Interviewer: How does a nanobody hold a surface where acidic side chains, a lysine and hydrophobic groups all need different partners? That is the problem at this site on tRNA (adenine(22)-N(1))-methyltransferase from Oscillospiraceae.

The target: MKLDKRLLVCAEMTEGSFVCDIGTDHGYLPAYLLRSEKCTKAIAADIGEKPLAAAKATFENEGIEGGQLILSDGLKNIPLDGVTDIVIAGMGGELISKIIDADERSRTCGANFILQPMTRASVLRRYLADNGFEVTEERAVWDGEFAYSVMKCRYTGVTYEISDVREQTGLTDASYEDGRKYIEKQLERMKKAADGMRNSRPAEAEKIDMTMEKIRKEKGI

The starting nanobody: QVQLVESGGGVVQAGGSLRLSCAASGSISRLSLLAWYRQAPGNVRRLVAAIFAGSGRTNYEDSVRGRFTISRDNAENTVSLQMNSLKPEDTAIYYCNVELGILVPGEEYESWGQGTQVTVSS

Co-folded model of the target and the binder:
Amino acid sequence: MKLDKRLLVCAEMTEGSFVCDIGTDHGYLPAYLLRSEKCTKAIAADIGEKPLAAAKATFENEGIEGGQLILSDGLKNIPLDGVTDIVIAGMGGELISKIIDADERSRTCGANFILQPMTRASVLRRYLADNGFEVTEERAVWDGEFAYSVMKCRYTGVTYEISDVREQTGLTDASYEDGRKYIEKQLERMKKAADGMRNSRPAEAEKIDMTMEKIRKEKGI
Amino acid sequence: QVQLVESGGGVVQAGGSLRLSCAASGSISRLSLLAWYRQAPGNVRRLVAAIFAGSGRTNYEDSVRGRFTISRDNAENTVSLQMNSLKPEDTAIYYCNVELGILVPGEEYESWGQGTQVTVSS
């Protein structure tokens, strides 16, 4: 079985033996983790019955041992005893933030969170900083057309400030090809946004220009 | 519908050994994984060792590999954890856990034992 590139990075970031995959869809990530023995147990969770039926078929076709299928809206129905890693991937940054925020166990379970926002990564980064989740690793992924960020974080209870540069690009850097591509994509999007608002909201366009220059300087672009 | 009865905990000196046992009864034909977890004071519960009912394959937490052995008695539906070369950091409540292989919405998919204390003195 082959994972796409963004899910492979999620798998590589897992640390422990019991992984929970929120929004598992077809169950490919937990099946990969279990088959490769990177974990011993996994929960494949989804809000939809159709994705879980697909995940069940994946597990059965691959002879997967150690997997559990749970119908859940985010973390609500997930028993977290023993869970070492919680993956939330393929969702918007606002939804990921809401899933984490809605369950107090996110602050007590002791698990690593491995988060892959499809959109609005800046919103997610702000949420984590404001709510005491320390980002311990962030890795960019370029799939040939789209650039993504994958974040590993853990609850510490210590809130912190993040710069405009960190809000837009996180802890990614240009030392590797995918990091460079990700940062370039963020700059492209920011330039387009600034150009589109230059006449109607010139002060905001100028702030974006300044942030873009800071990004180029700090990331070596 | 699976009942678990744990035994074998206690107090032991560092370097010593203990054997934990967990007898499973009830609706056991669907068991797919049998495991031991532990929870140290002030910490979260973590997997220590597991044995898969189908393949017989075993997995261990890195900190116990080579010192602990999980085994299953085919005749008695008992899972055991032999703990050798015990260290003070092995002090914890140890829990037996089993999982069922087939998921039915609303059906309980796992069962836990009550926990047994293991204390390793230095």

Designer: All structures and outcomes here are computed, not measured. Numbering runs sequentially along each chain, without an antibody scheme. The binder's CDR2 faces target E37, T40 and E65, while CDR3 meets target K41 and the strand around Q68. Each design builds on the reference, the best so far, and replaces it only by ranking higher.

Interviewer: Does R57F with E99D weaken or strengthen the grip?

Designer: It greatly weakens the predicted grip. Binder R57 forms salt bridges with target E37 and E65, and binder E99 with target K41. Phenylalanine is uncharged and aspartate has less reach, so either could be responsible. The variant has no reliable placement.

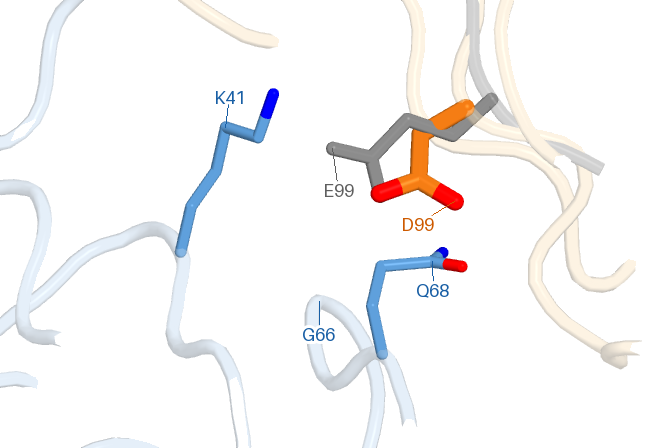
E99D overlaid on the reference pose, with the old side chain gray, the new one orange, and target K41, G66 and Q68 blue. Here and below, any dashes link polar atoms that lie close in one sampled model; the text counts only contacts that most of the models share.

Interviewer: What follows from F52H with E110W?

Designer: Decline, predicted to be large. Binder F52 rests against target T40, E65 and G66, while binder E110 in CDR3 only grazes target K41 and P79. Histidine's polarity or tryptophan's bulk may interfere, but the new contacts are unresolved.

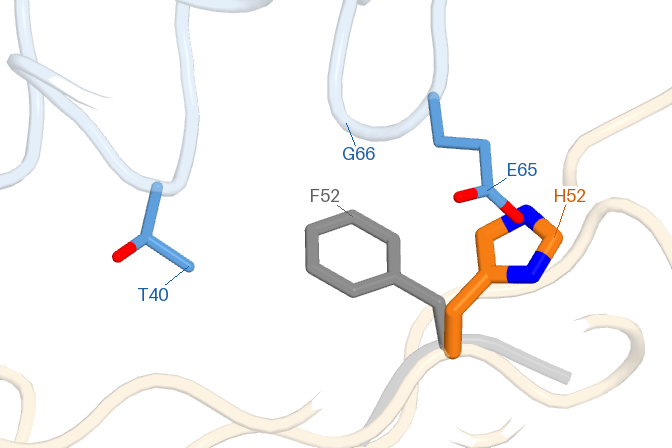
F52H overlaid on the reference pose, beside target T40, E65 and G66.

Interviewer: Would N59Y make binding worse or better?

Designer: Far worse, in the prediction. This CDR2 asparagine hydrogen-bonds to target T40, and with tyrosine no convincing complex emerges. I infer that the ring is too large there.

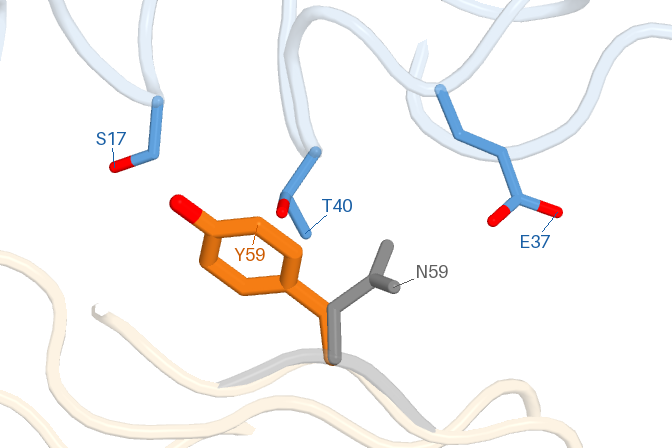
N59Y laid onto the reference pose, near target S17, E37 and T40.

Interviewer: Does N59S with L100Y loosen or tighten the hold?

Designer: It tightens the modelled hold, and both mutations join the reference. Serine, small and polar, keeps the hydrogen bond to target T40. In CDR3, position 100 loses its backbone hydrogen bond to target Q68, while binder W112 gains contact with target D81. These contacts don't clearly explain the gain, and neither mutation can take sole credit.

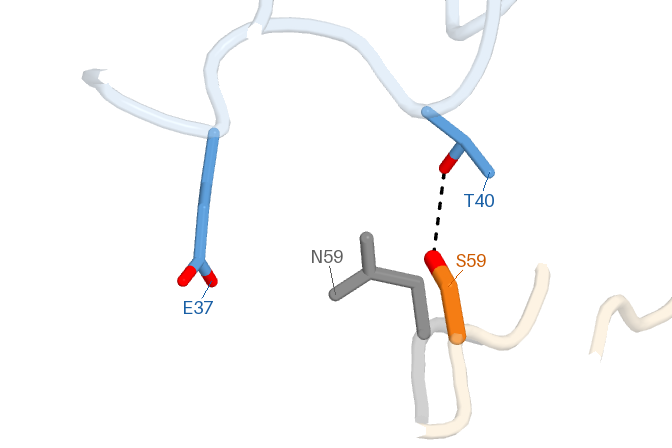
N59S beside target E37 and T40.

Interviewer: How would you sum up L33W with S55R?

Designer: A steep predicted decline. Binder L33, in CDR1, lies against target K41, and binder S55, in CDR2, hydrogen-bonds to target E65. Both replacements are much larger and may crowd those partners, though their placement is uncertain.

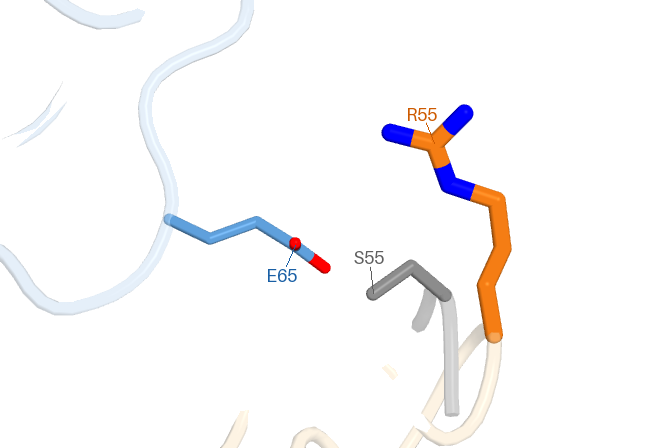
S55R superimposed on the reference pose, with target E65.

Interviewer: Hypothetically, is E99P better or worse?

Designer: Much worse, as computed. Proline cannot replace glutamate's salt bridge to target K41, and it constrains the backbone, possibly distorting CDR3. No dependable bound arrangement appears.

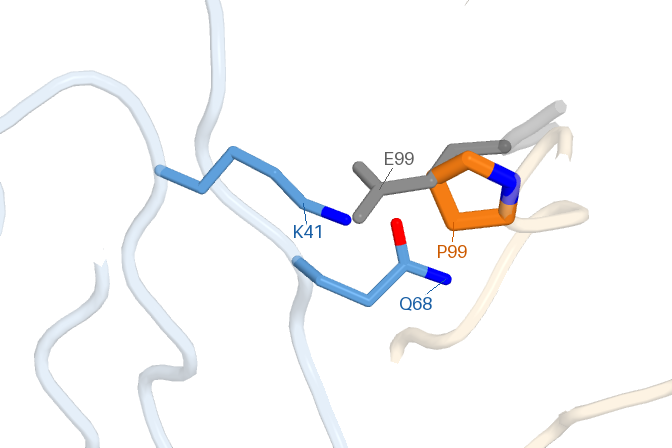
E99P on the reference pose, near target K41 and Q68.

Interviewer: Does V104P with Y109N weaken or strengthen the grip?

Designer: Neither. The predicted grip is essentially unchanged, so the reference stays. CDR3 position 104 has no lasting target contact either way. At binder position 109, asparagine still touches target Q68 but loses the backbone hydrogen bond to it and the contact with target I70. Gains elsewhere may compensate: binder I102 meets target F59 and L69, and binder E110 pairs with target K41.

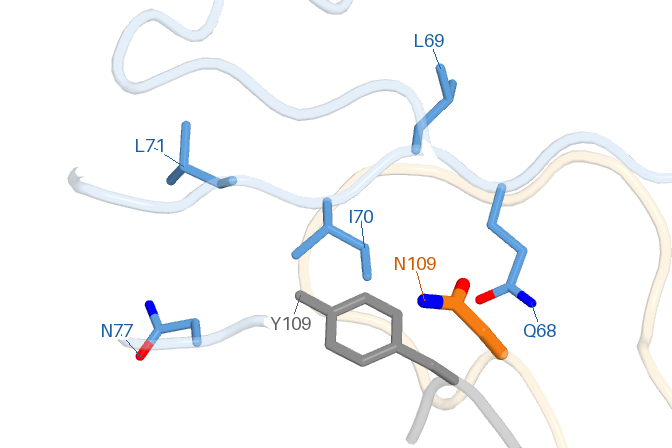
Y109N beside target Q68, L69, I70 and L71.

Interviewer: A verdict on L33A with Y109W?

Designer: Decline, and a large one by prediction. Alanine may be too short to cover target K41 as leucine does, while tryptophan may not fit tyrosine's place against target Q68 and I70. With both changed and no trustworthy complex, I can't separate them.

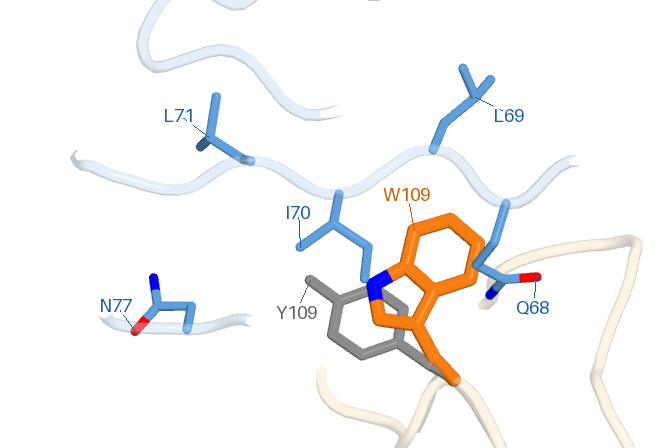
Y109W overlaid on the reference pose, along target Q68 to L71.

Interviewer: Would P105R make a worse binder or a better one?

Designer: Better, the prediction says, and it is carried forward. The CDR3 proline has no persistent partner, whereas arginine forms a salt bridge with target E49 and lies against target L71. Its long, positive side chain seems to extend the interface to an unused negative charge. Binder G101 also gains a backbone hydrogen bond to target Q68, and binder I102 meets target L69.

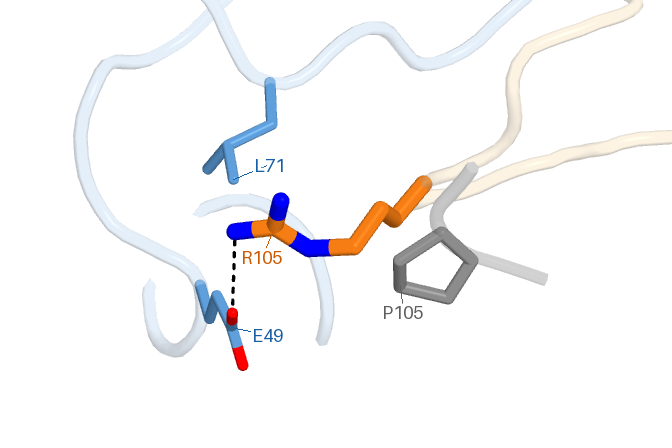
P105R with target E49 and L71.

Interviewer: Is the hold weaker or stronger with R57N and Y109N?

Designer: Far weaker, as modelled, with no settled docking. Asparagine cannot keep arginine's salt bridges to target E37 and E65. Losing tyrosine's ring against target Q68 and I70 may matter too, but Y109N is tolerated alongside V104P, so I suspect R57N.

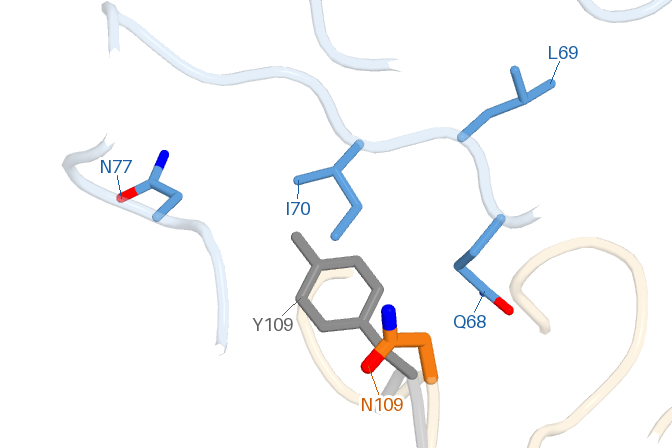
Y109N laid onto the reference pose, near target Q68, L69 and I70.

Interviewer: Briefly, what is the consequence of R57Y with Y100F?

Designer: A large computed decline. Binder Y100 only brushes target Q68, while replacing R57 again removes the charge facing target E37 and E65. That seems the likelier cause, although the new geometry is undetermined.

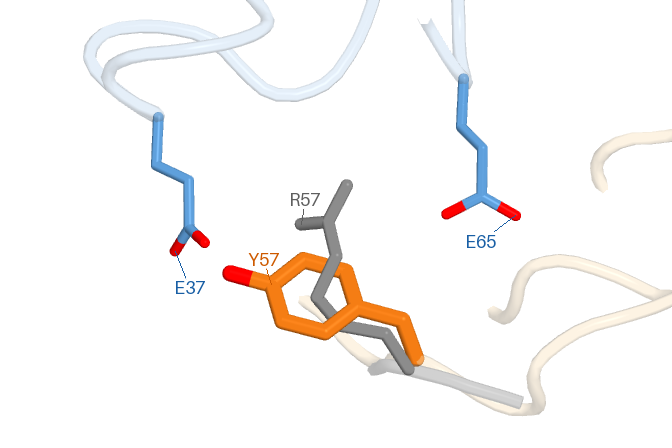
R57Y on the reference pose, with target E37 and E65.

Interviewer: Would E99S with Y109V be worse or better?

Designer: Better in the prediction, so both enter the reference. Serine hydrogen-bonds to target K41, and the salt bridge passes to binder E110. Valine keeps contact with target I70, adds target P79, and makes a backbone hydrogen bond to target Q68. Its compact hydrophobic side chain plausibly suits that patch. There are losses too: binder Y37 and L47 give up interactions with target K41, and binder G101 its bond to target Q68. Neither mutation's share is isolated.

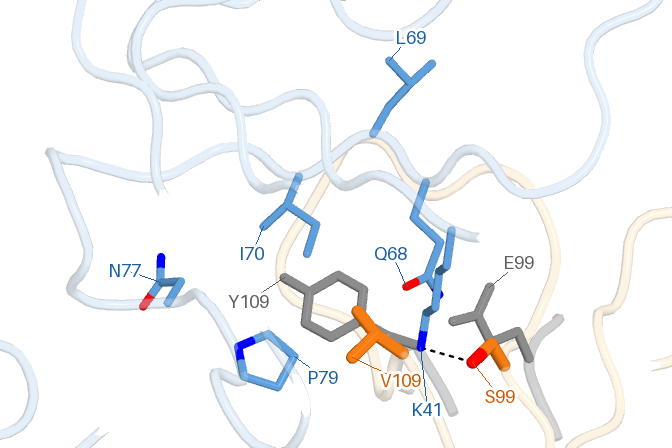
Y109V and E99S with target K41, Q68, I70 and P79.

Interviewer: Does N97P with G101I strengthen or weaken binding?

Designer: It sharply weakens predicted binding. Binder N97 and G101 only skim target K41 and Q68 respectively, so lost contacts explain little. Proline's rigidity or isoleucine's bulk could reshape CDR3, but there is no credible complex to inspect.

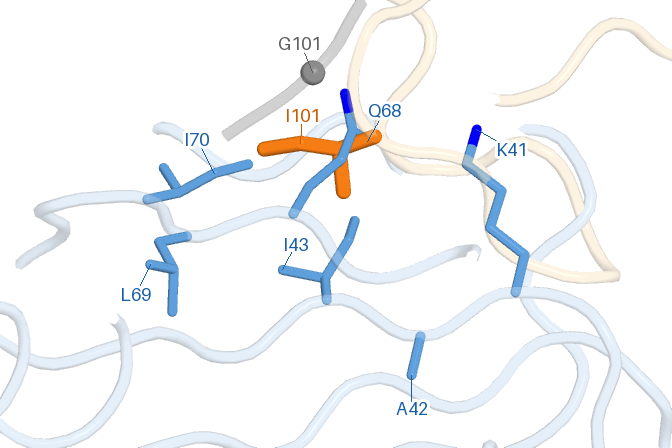
G101I overlaid on the reference pose, near target K41, Q68 and I70.

Interviewer: Your verdict on S55T with N97G?

Designer: Decline, expected to be severe. Threonine keeps a hydroxyl, but its extra methyl may disturb the hydrogen bonds serine makes to target E65. Alternatively, glycine may loosen CDR3 near target K41. Where this variant sits is unclear.

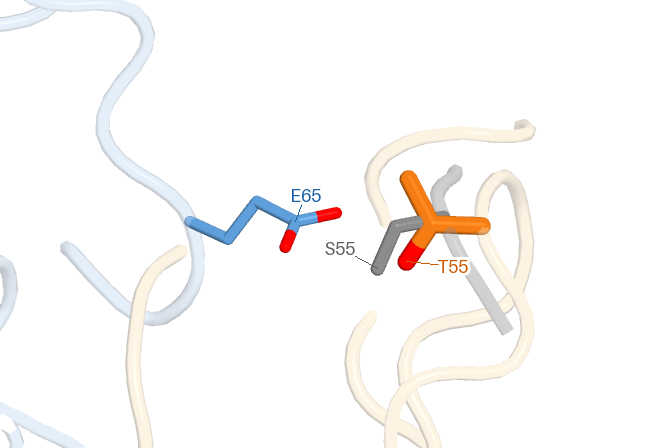
S55T superimposed on the reference pose, beside target E65.

Interviewer: Would S99K leave binding better or worse?

Designer: Far worse, by prediction. It trades a hydrogen-bond partner of target K41 for another long, positive side chain. Repulsion or crowding is plausible, though no well-defined complex shows it.

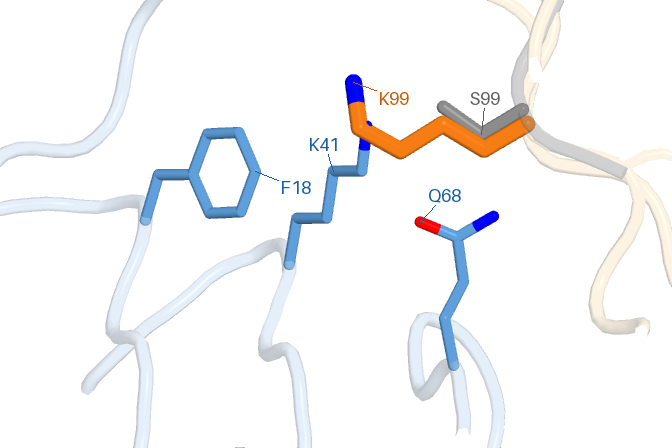
S99K on the reference pose, with target F18, K41 and Q68.

Interviewer: Which design is best overall?

Designer: The one carrying N59S, E99S, L100Y, P105R and Y109V. It is predicted to bind far better than the start, with a confidently modelled interface.

Its sequence: QVQLVESGGGVVQAGGSLRLSCAASGSISRLSLLAWYRQAPGNVRRLVAAIFAGSGRTSYEDSVRGRFTISRDNAENTVSLQMNSLKPEDTAIYYCNVSYGILVRGEEVESWGQGTQVTVSS

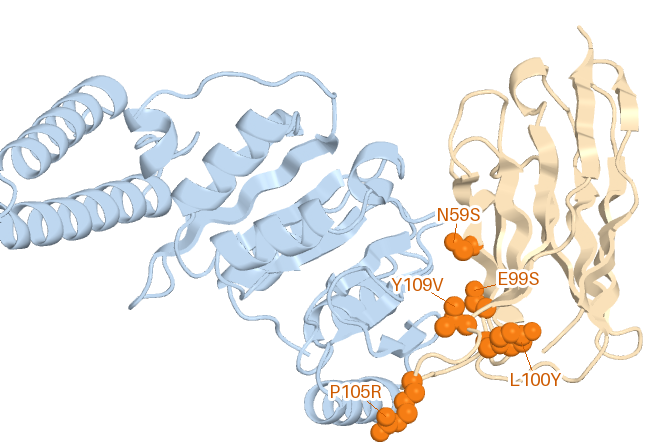
The final complex, with the target pale blue, the binder pale orange, and side chains that differ from the start as orange spheres.

Interviewer: What does this target want from a binder?

Designer: The predictions favor complementary charges: binder R57 facing target E37 and E65, binder R105 facing target E49, and binder E110 facing target K41. They favor small hydrogen-bonding side chains at binder positions 55, 59 and 99, for target E65, T40 and K41 respectively. Binder L33, F52, I102 and V109 supply hydrophobic contact, while binder positions 100 and 109 make backbone hydrogen bonds to target Q68.

In the binder, they disfavor tyrosine at 59 and proline or lysine at 99. Less certainly, because those mutations come in pairs, they argue against removing the charge at 57, enlarging 55, resizing 33 or changing backbone flexibility at 97.